Side-chain preferences of an antibody Fv against a MerR-type domain

The site on this HTH merR-type domain-containing protein from Bacillales poses a mixed chemical problem. Its largely helical surface sets tryptophan and leucine among glutamates and lysines, so a binder must cover nonpolar groups without leaving buried charges unpaired. All structures and binding outcomes here are computed predictions, with no experiment behind them.

Target sequence: MSYRIGEMARILGTSEHTLRYYEKMGLVVPKRDSNKIRFYTDEDGNWLKFILHMKQTGMSLEDLKKYIDLLEKGQEGLDKLLQILYNHQEEVRAKLNIYQENLKLLEKKIQFYEESRKLGKNKNLFNKFVEDAEC

Starting Fv: VH: QVQLVQSGAEVKKPGASVKVSCKASGYTGPFSTFHWVRQAPGQGLEWMGRISMNSPLRKYAPRLQDRVTMTRDTSTSTVYMELSSLRSEDTAVYYCARTGGDVMWYWGQGTTVTVSS VL: DVVMTQSPLSLPVTLGQPASISCKSSQSLVDYFGINYLNWFQQRPGQSPRRLIYEASNRVSGVPDRFSGSGSGTDFTLKISRVEAEDVGVYYCMQDAHDPYTFGQGTRLEIK

Predicted complex (target, then binder):
Amino acid sequence: MSYRIGEMARILGTSEHTLRYYEKMGLVVPKRDSNKIRFYTDEDGNWLKFILHMKQTGMSLEDLKKYIDLLEKGQEGLDKLLQILYNHQEEVRAKLNIYQENLKLLEKKIQFYEESRKLGKNKNLFNKFVEDAEC
Amino acid sequence: QVQLVQSGAEVKKPGASVKVSCKASGYTGPFSTFHWVRQAPGQGLEWMGRISMNSPLRKYAPRLQDRVTMTRDTSTSTVYMELSSLRSEDTAVYYCARTGGDVMWYWGQGTTVTVSS
Amino acid sequence: DVVMTQSPLSLPVTLGQPASISCKSSQSLVDYFGINYLNWFQQRPGQSPRRLIYEASNRVSGVPDRFSGSGSGTDFTLKISRVEAEDVGVYYCMQDAHDPYTFGQGTRLEIK
Repeated sequence: MSYRIGEMARILGTSEHTLRYYEKMGLVVPKRDSNKIRFYTDEDGNWLKFILHMKQTGMSLEDLKKYIDLLEKGQEGLDKLLQILYNHQEEVRAKLNIYQENLKLLEKKIQFYEESRKLGKNKNLFNKFVEDAEC
Repeated sequence: QVQLVQSGAEVKKPGASVKVSCKASGYTGPFSTFHWVRQAPGQGLEWMGRISMNSPLRKYAPRLQDRVTMTRDTSTSTVYMELSSLRSEDTAVYYCARTGGDVMWYWGQGTTVTVSS
Repeated sequence: DVVMTQSPLSLPVTLGQPASISCKSSQSLVDYFGINYLNWFQQRPGQSPRRLIYEASNRVSGVPDRFSGSGSGTDFTLKISRVEAEDVGVYYCMQDAHDPYTFGQGTRLEIK
């Protein structure tokens, strides 16, 4: 099957702008017909799904280009390719830790308002919950 | 044992096209990239481009990108280089080379393409 | 394009004597990891090229230890400690750090 840029964007759930940008960055190389109009194959679509999944993990386009360049070197580039993935893993872990701390804070605030609704505004309990939620 | 066998010599007129094949055998690992390198008589080596067997990506030297097309058939481990709008300065030996399985570059025997009026 | 400049272009050498070939690139060939993407190829008369050195200094398996590579960034050297008759041919440096990949002009090594 072959697809025009609009069809491919629709299938992938992305925009035509994104696909043109990926081509400019060398992340996809669509074919051109006799009128110089780009078209995408099923293989291009599967490749673009991979690209979009890697971007979804928060990988920068710069790191993704390095990853792809190293993939082309095969076994020779494998250790360096793994280093890119390990570095990205640590970035994702750092973000996870931040979200976990934010979740803990939010859970304390939710508990505070649930207890306030039940306790009818007892002043001493209210002050204690405010102090706990702010730590 | 990796072996690359290229198609035979070609004689072409200016303005024609040539398509050279390169069949690899002996290696079936997951990493494989094919390069095309040419050498005009008495001259050095010129990298023309590469095509991956691991992705749909291809890269052509900018000097040639409007005239070169590389394709592949993964079922036969064969790659093709087509050069259009031939000129006398395209007269050269065209090599394919396979990389990616180890640090070796595995080269074909070369295909002589002669462009004469 | 990265320009690769070799010197000398012609290198007559007496059997058993050392040989040295310089290769300079117009751009740095070192990557984020500190790896220099500089290769040395040998092309014997009438034959396809073969890779001798990768990543500036690593010998490919089966290459005699009289061949050594050194250098970093933009300046690289191939040395042959003792030239043998089978070393006759043309030597090319090549970079695969930047697209397009580019070769030097070649150095023709001949026995005096």

Numbering is sequential along each chain, and binder residues are marked VH or VL. Each candidate is built on and compared with the reference, the best design so far.

The variant with VH glycine 100 to proline, VL phenylalanine 33 to tyrosine and VL tyrosine 37 to phenylalanine loses a great deal of predicted affinity. In the reference, VH Gly100 forms a backbone hydrogen bond with target Gln75, VL Phe33 lies against target Lys80, Gln83 and Ile84, and VL Tyr37 rests on target Lys73. Proline restricts the backbone and lacks an amide hydrogen, which could disrupt that bond, but the candidate has no reliable pose to confirm this.

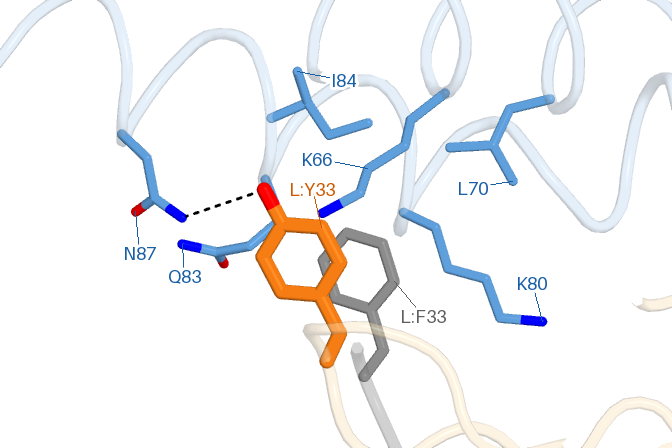
VL phenylalanine 33 to tyrosine near target Lys80, Gln83 and Ile84, with the old side chain gray, the new one orange and target residues blue. Each close-up shows one of several predicted models, with close polar atoms joined by dashes; the description keeps to bonds found in a majority of the models.

Next come VH leucine 57 to tryptophan, VH arginine 58 to isoleucine and VL tyrosine 37 to isoleucine. Predicted affinity worsens. VH Leu57 sits against target Val28 and Trp47, where an indole may be too bulky, while VH Arg58 only grazes target Val29 and Lys31. The ring on target Lys73 also goes, and the new contacts are uncertain.

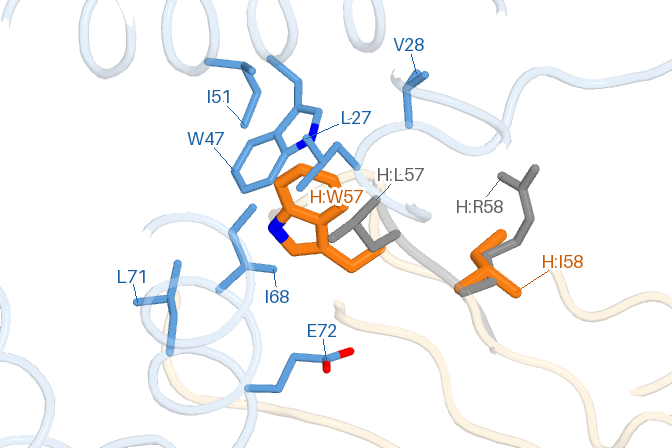
VH leucine 57 to tryptophan and arginine 58 to isoleucine, overlaid on the reference pose near target Val28 and Trp47.

Combining VH leucine 57 to lysine, VH arginine 58 to lysine and VL tyrosine 37 to tryptophan is a loss for predicted binding. A charge may suit the nonpolar surface of target Val28 and Trp47 poorly, and a larger ring may crowd target Lys73. Without a dependable pose, both remain inferences.

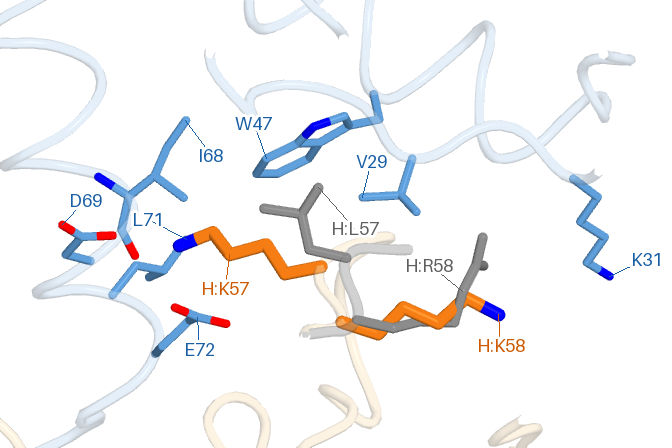
VH leucine 57 to lysine and arginine 58 to lysine, overlaid on the reference pose near target Val29, Lys31 and Trp47.

In terms of predicted binding, VH glycine 29 to phenylalanine, asparagine 54 to phenylalanine and glycine 101 to aspartate together improve on the reference, and all are carried forward. Neither VH Gly29 nor VH Asn54 holds a steady contact, whereas VH Phe29 meets target Gly74 and Gln75, and VH Phe54 covers target Trp47, Leu71 and Glu72. VH Asp101, like the glycine, only brushes target Gln75, and VH Phe31 leaves target Gly74. Added nonpolar burial is a plausible cause, though no change is isolated.

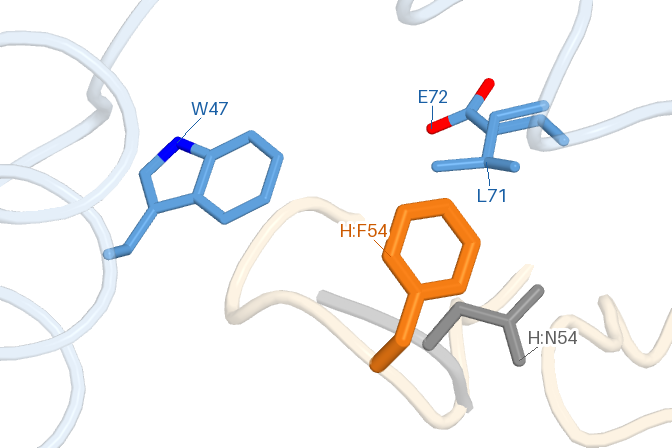
VH asparagine 54 to phenylalanine beside target Trp47, Leu71 and Glu72.

Against the target, VH phenylalanine 31 to proline, arginine 50 to tyrosine and proline 56 to leucine make for a far worse predicted binder. In the reference, VH Phe31 touches target Leu71, VH Arg50 forms a salt bridge with target Glu72, and VH Pro56 fits against target Glu43 and Trp47. Tyrosine cannot supply the charge, and adding or removing proline may reshape the loops. The candidate cannot be placed with confidence.

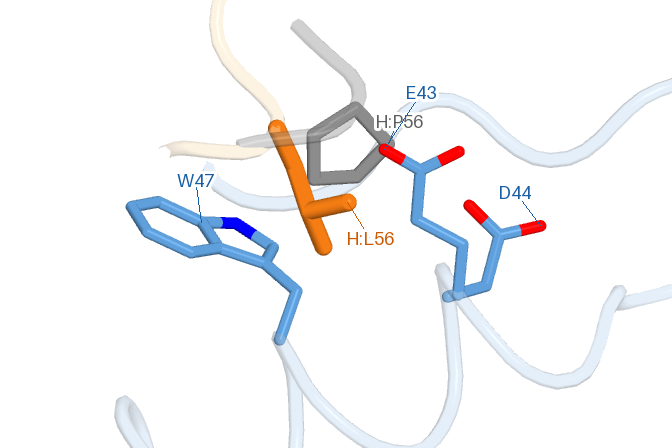
VH proline 56 to leucine, overlaid on the reference pose near target Glu43, Asp44 and Trp47.

On its own, VH threonine 33 to arginine is predicted to make the Fv bind far worse. The threonine hydrogen-bonds to the backbone of target Glu72. So close an approach probably leaves no room for arginine, despite the attractive charge, although no trustworthy pose emerges.

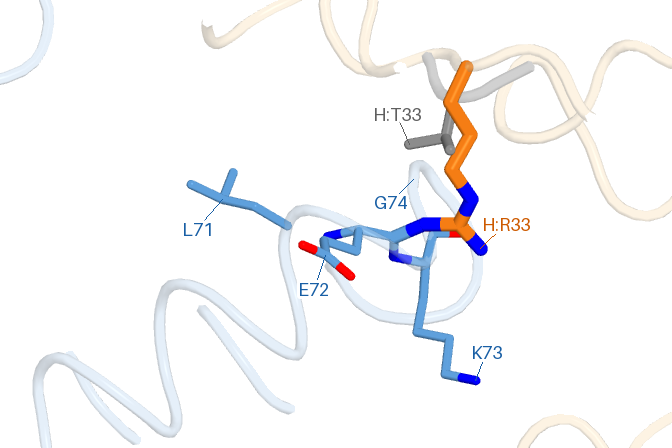
VH threonine 33 to arginine near target Leu71, Glu72, Lys73 and Gly74.

The variant with VH phenylalanine 29 to glutamine, phenylalanine 31 to isoleucine and valine 103 to arginine roughly keeps its predicted affinity, and the reference stands. VH Gln29 retains only target Gln75, while VH Ile31 reaches beyond target Leu71 to Gly74 and Leu78. VH Arg103 forms a salt bridge with target Glu76, which the valine scarcely reaches, but also approaches the like charge of target Lys80. VH Thr99 gains a hydrogen bond to the backbone of target Lys73 as VH Gly100 loses its own to target Gln75. Gains and losses appear to cancel.

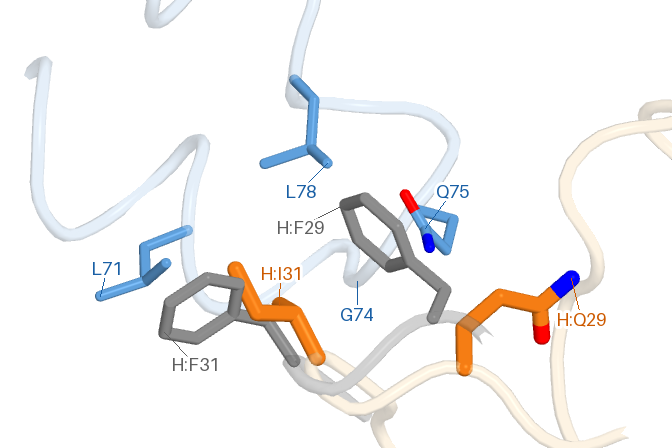
VH phenylalanine 31 to isoleucine and phenylalanine 29 to glutamine near target Leu71, Gly74, Gln75 and Leu78.

Another candidate carries VH phenylalanine 54 to asparagine, VH leucine 57 to methionine and VL phenylalanine 33 to glutamate. Predicted affinity falls sharply. The changes remove the rings covering target Trp47 and Leu71 on one side and Ile84 on the other, and replace the leucine beside target Val28. Lost nonpolar packing is a reasonable reading, but the bound arrangement is unresolved.

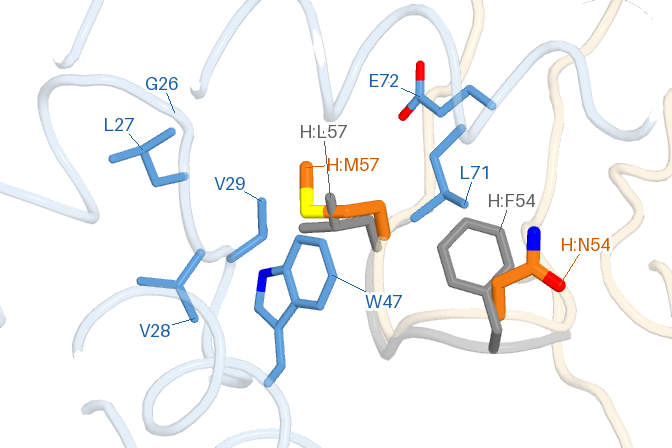
VH leucine 57 to methionine and phenylalanine 54 to asparagine near target Val28, Trp47 and Leu71.

VH threonine 33 to alanine is a gain for predicted binding and enters the reference. The hydrogen bond to target Glu72 now runs backbone to backbone. Elsewhere, VL Asp31 gains a salt bridge with target Lys66 and VH Thr99 bonds to the backbone of target Lys73, while the VH Gly100 bond is lost. With alanine ahead of threonine and arginine far behind, small size seems to let this loop seat better.

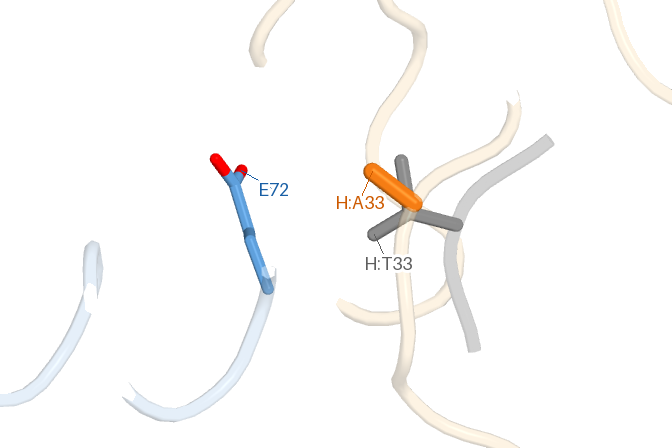
VH threonine 33 to alanine beside target Glu72.

For modelled binding, VH proline 56 to lysine is a step backward from the reference. Lysine stays against target Glu43 and adds a salt bridge to it, but gives up the proline's contact with target Trp47. The ion pair apparently does not repay the lost packing or loop rigidity.

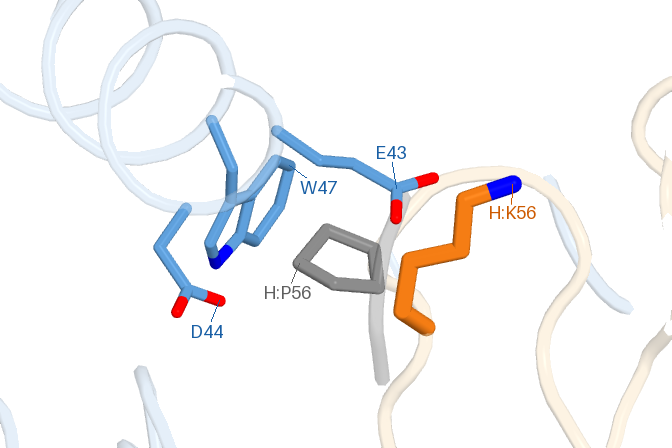
VH proline 56 to lysine near target Glu43, Asp44 and Trp47.

VH serine 55 to methionine, VH aspartate 101 to glycine and VL isoleucine 35 to threonine make for a better predicted binder, which becomes the reference. Where the serine meets only target Trp47, VH Met55 spans Trp47, Leu71 and Glu72. Meanwhile VH Phe54 leaves target Trp47 and Leu71, and VH Leu57 leaves target Val28. VH Gly101 still only skims target Gln75, and VL Thr35 keeps the contact with target Lys80. The flexible methionine may fit this patch better than the neighbouring ring, but its contribution is not tested separately.

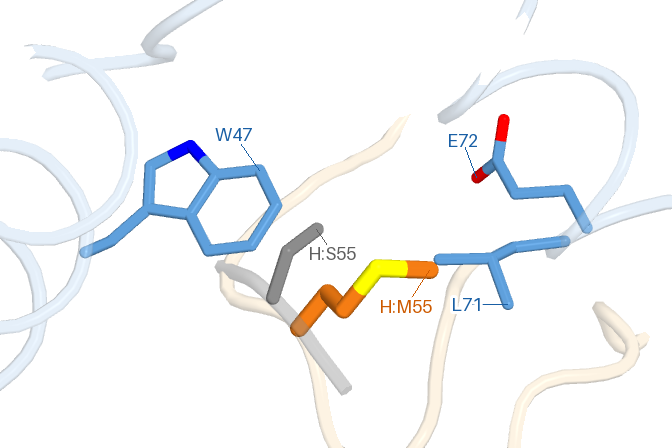
VH serine 55 to methionine beside target Trp47, Leu71 and Glu72.

Together, VH serine 52 to aspartate, VL phenylalanine 33 to valine and VL tyrosine 37 to asparagine are expected to make the Fv bind much worse. In this reference, VL Phe33 covers target Lys66, Lys80, Gln83 and Ile84, and VL Tyr37 hydrogen-bonds to target Lys66 while resting on Lys73. Shorter side chains may not reach, and aspartate could repel target Glu72, which VH Ser52 lightly touches. The candidate's own contacts cannot be assigned.

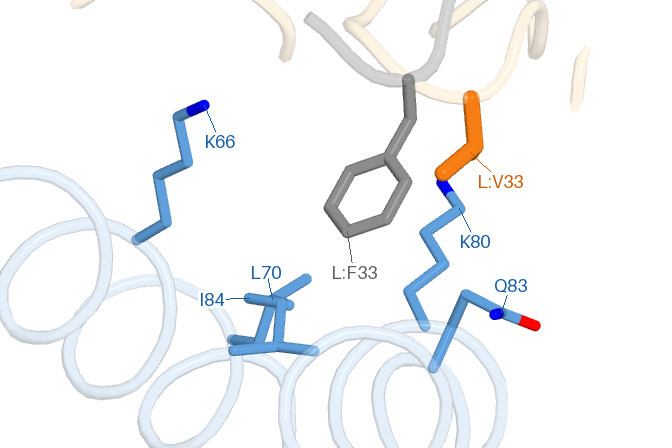
VL phenylalanine 33 to valine near target Lys66, Lys80, Gln83 and Ile84.

The next changes are VH arginine 50 to tryptophan, VH glycine 101 to histidine and VL tyrosine 54 to arginine. Computed affinity drops steeply. VH Trp50 contacts target Leu71 and hydrogen-bonds to Glu72, but the arginine's salt bridge is gone. VH His101 settles against target Gln75, while VL Arg54 largely loses the tyrosine's contact with target Glu76. The pose shifts, and VH Phe29 comes away from target Leu71, Gly74 and Leu78. New salt bridges from VH Lys59 to target Asp69 and Glu72 apparently cannot compensate.

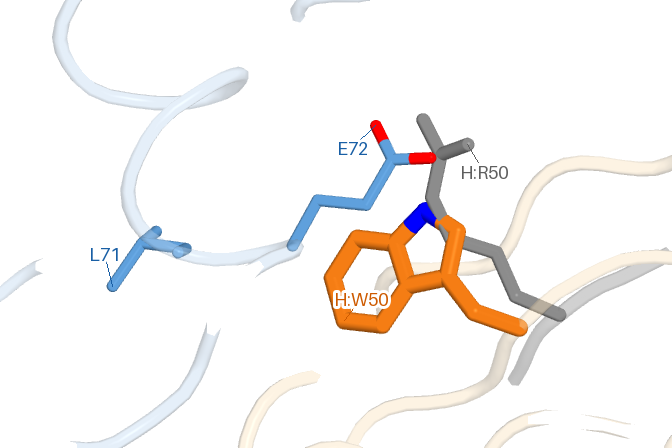
VH arginine 50 to tryptophan beside target Leu71 and Glu72.

The variant with VH phenylalanine 31 to isoleucine, VH arginine 50 to lysine and VL tyrosine 101 to leucine loses predicted affinity. VH Ile31 still touches target Leu71, and VH Lys50 keeps the salt bridge with target Glu72. However, VL Leu101 lacks the tyrosine's hydrogen bond to target Lys73, VL Tyr37 loses its bond to target Lys66, and VH Phe29 leaves target Leu71. These losses may outweigh new contacts such as those between VH Arg58 and target Val29.

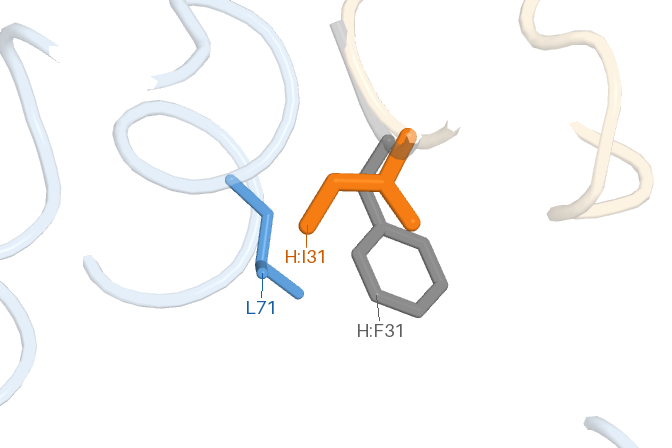
VH phenylalanine 31 to isoleucine beside target Leu71.

The best design overall differs from the start by VH Phe29, Ala33, Phe54 and Met55 and VL Thr35. It is predicted to bind far better than the start, with moderate confidence in the modelled interface.

Final Fv: VH: QVQLVQSGAEVKKPGASVKVSCKASGYTFPFSAFHWVRQAPGQGLEWMGRISMFMPLRKYAPRLQDRVTMTRDTSTSTVYMELSSLRSEDTAVYYCARTGGDVMWYWGQGTTVTVSS VL: DVVMTQSPLSLPVTLGQPASISCKSSQSLVDYFGTNYLNWFQQRPGQSPRRLIYEASNRVSGVPDRFSGSGSGTDFTLKISRVEAEDVGVYYCMQDAHDPYTFGQGTRLEIK

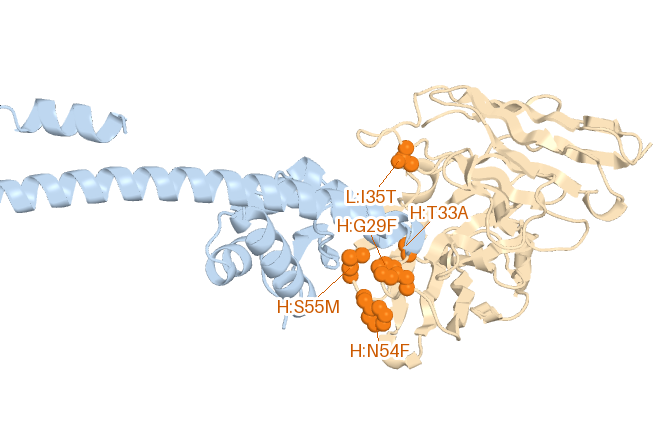
The whole final complex, with the target pale blue, the binder pale orange and side chains that differ from the start as orange spheres.

The predictions favor nonpolar cover for target Trp47, Leu71 and Leu78, supplied by VH Phe29, Phe31, Met55, Pro56 and Leu57, with a small residue at VH position 33 against the backbone of target Glu72. Around this patch they favor paired charges: VH Arg50 and Arg72 with target Glu72 and Glu43, and VL Asp31, Arg51, Glu55 and Asp96 with target Lys66, Glu76, Lys80 and Lys73, respectively. Aromatic VL Phe33, Tyr37 and Tyr101 appear worth keeping beside the target's lysines, although that evidence comes from combined changes. The predictions disfavor bulk at VH position 33, trading the packing of VH Pro56 for a salt bridge and, less certainly, replacing VH Arg50 or Leu57.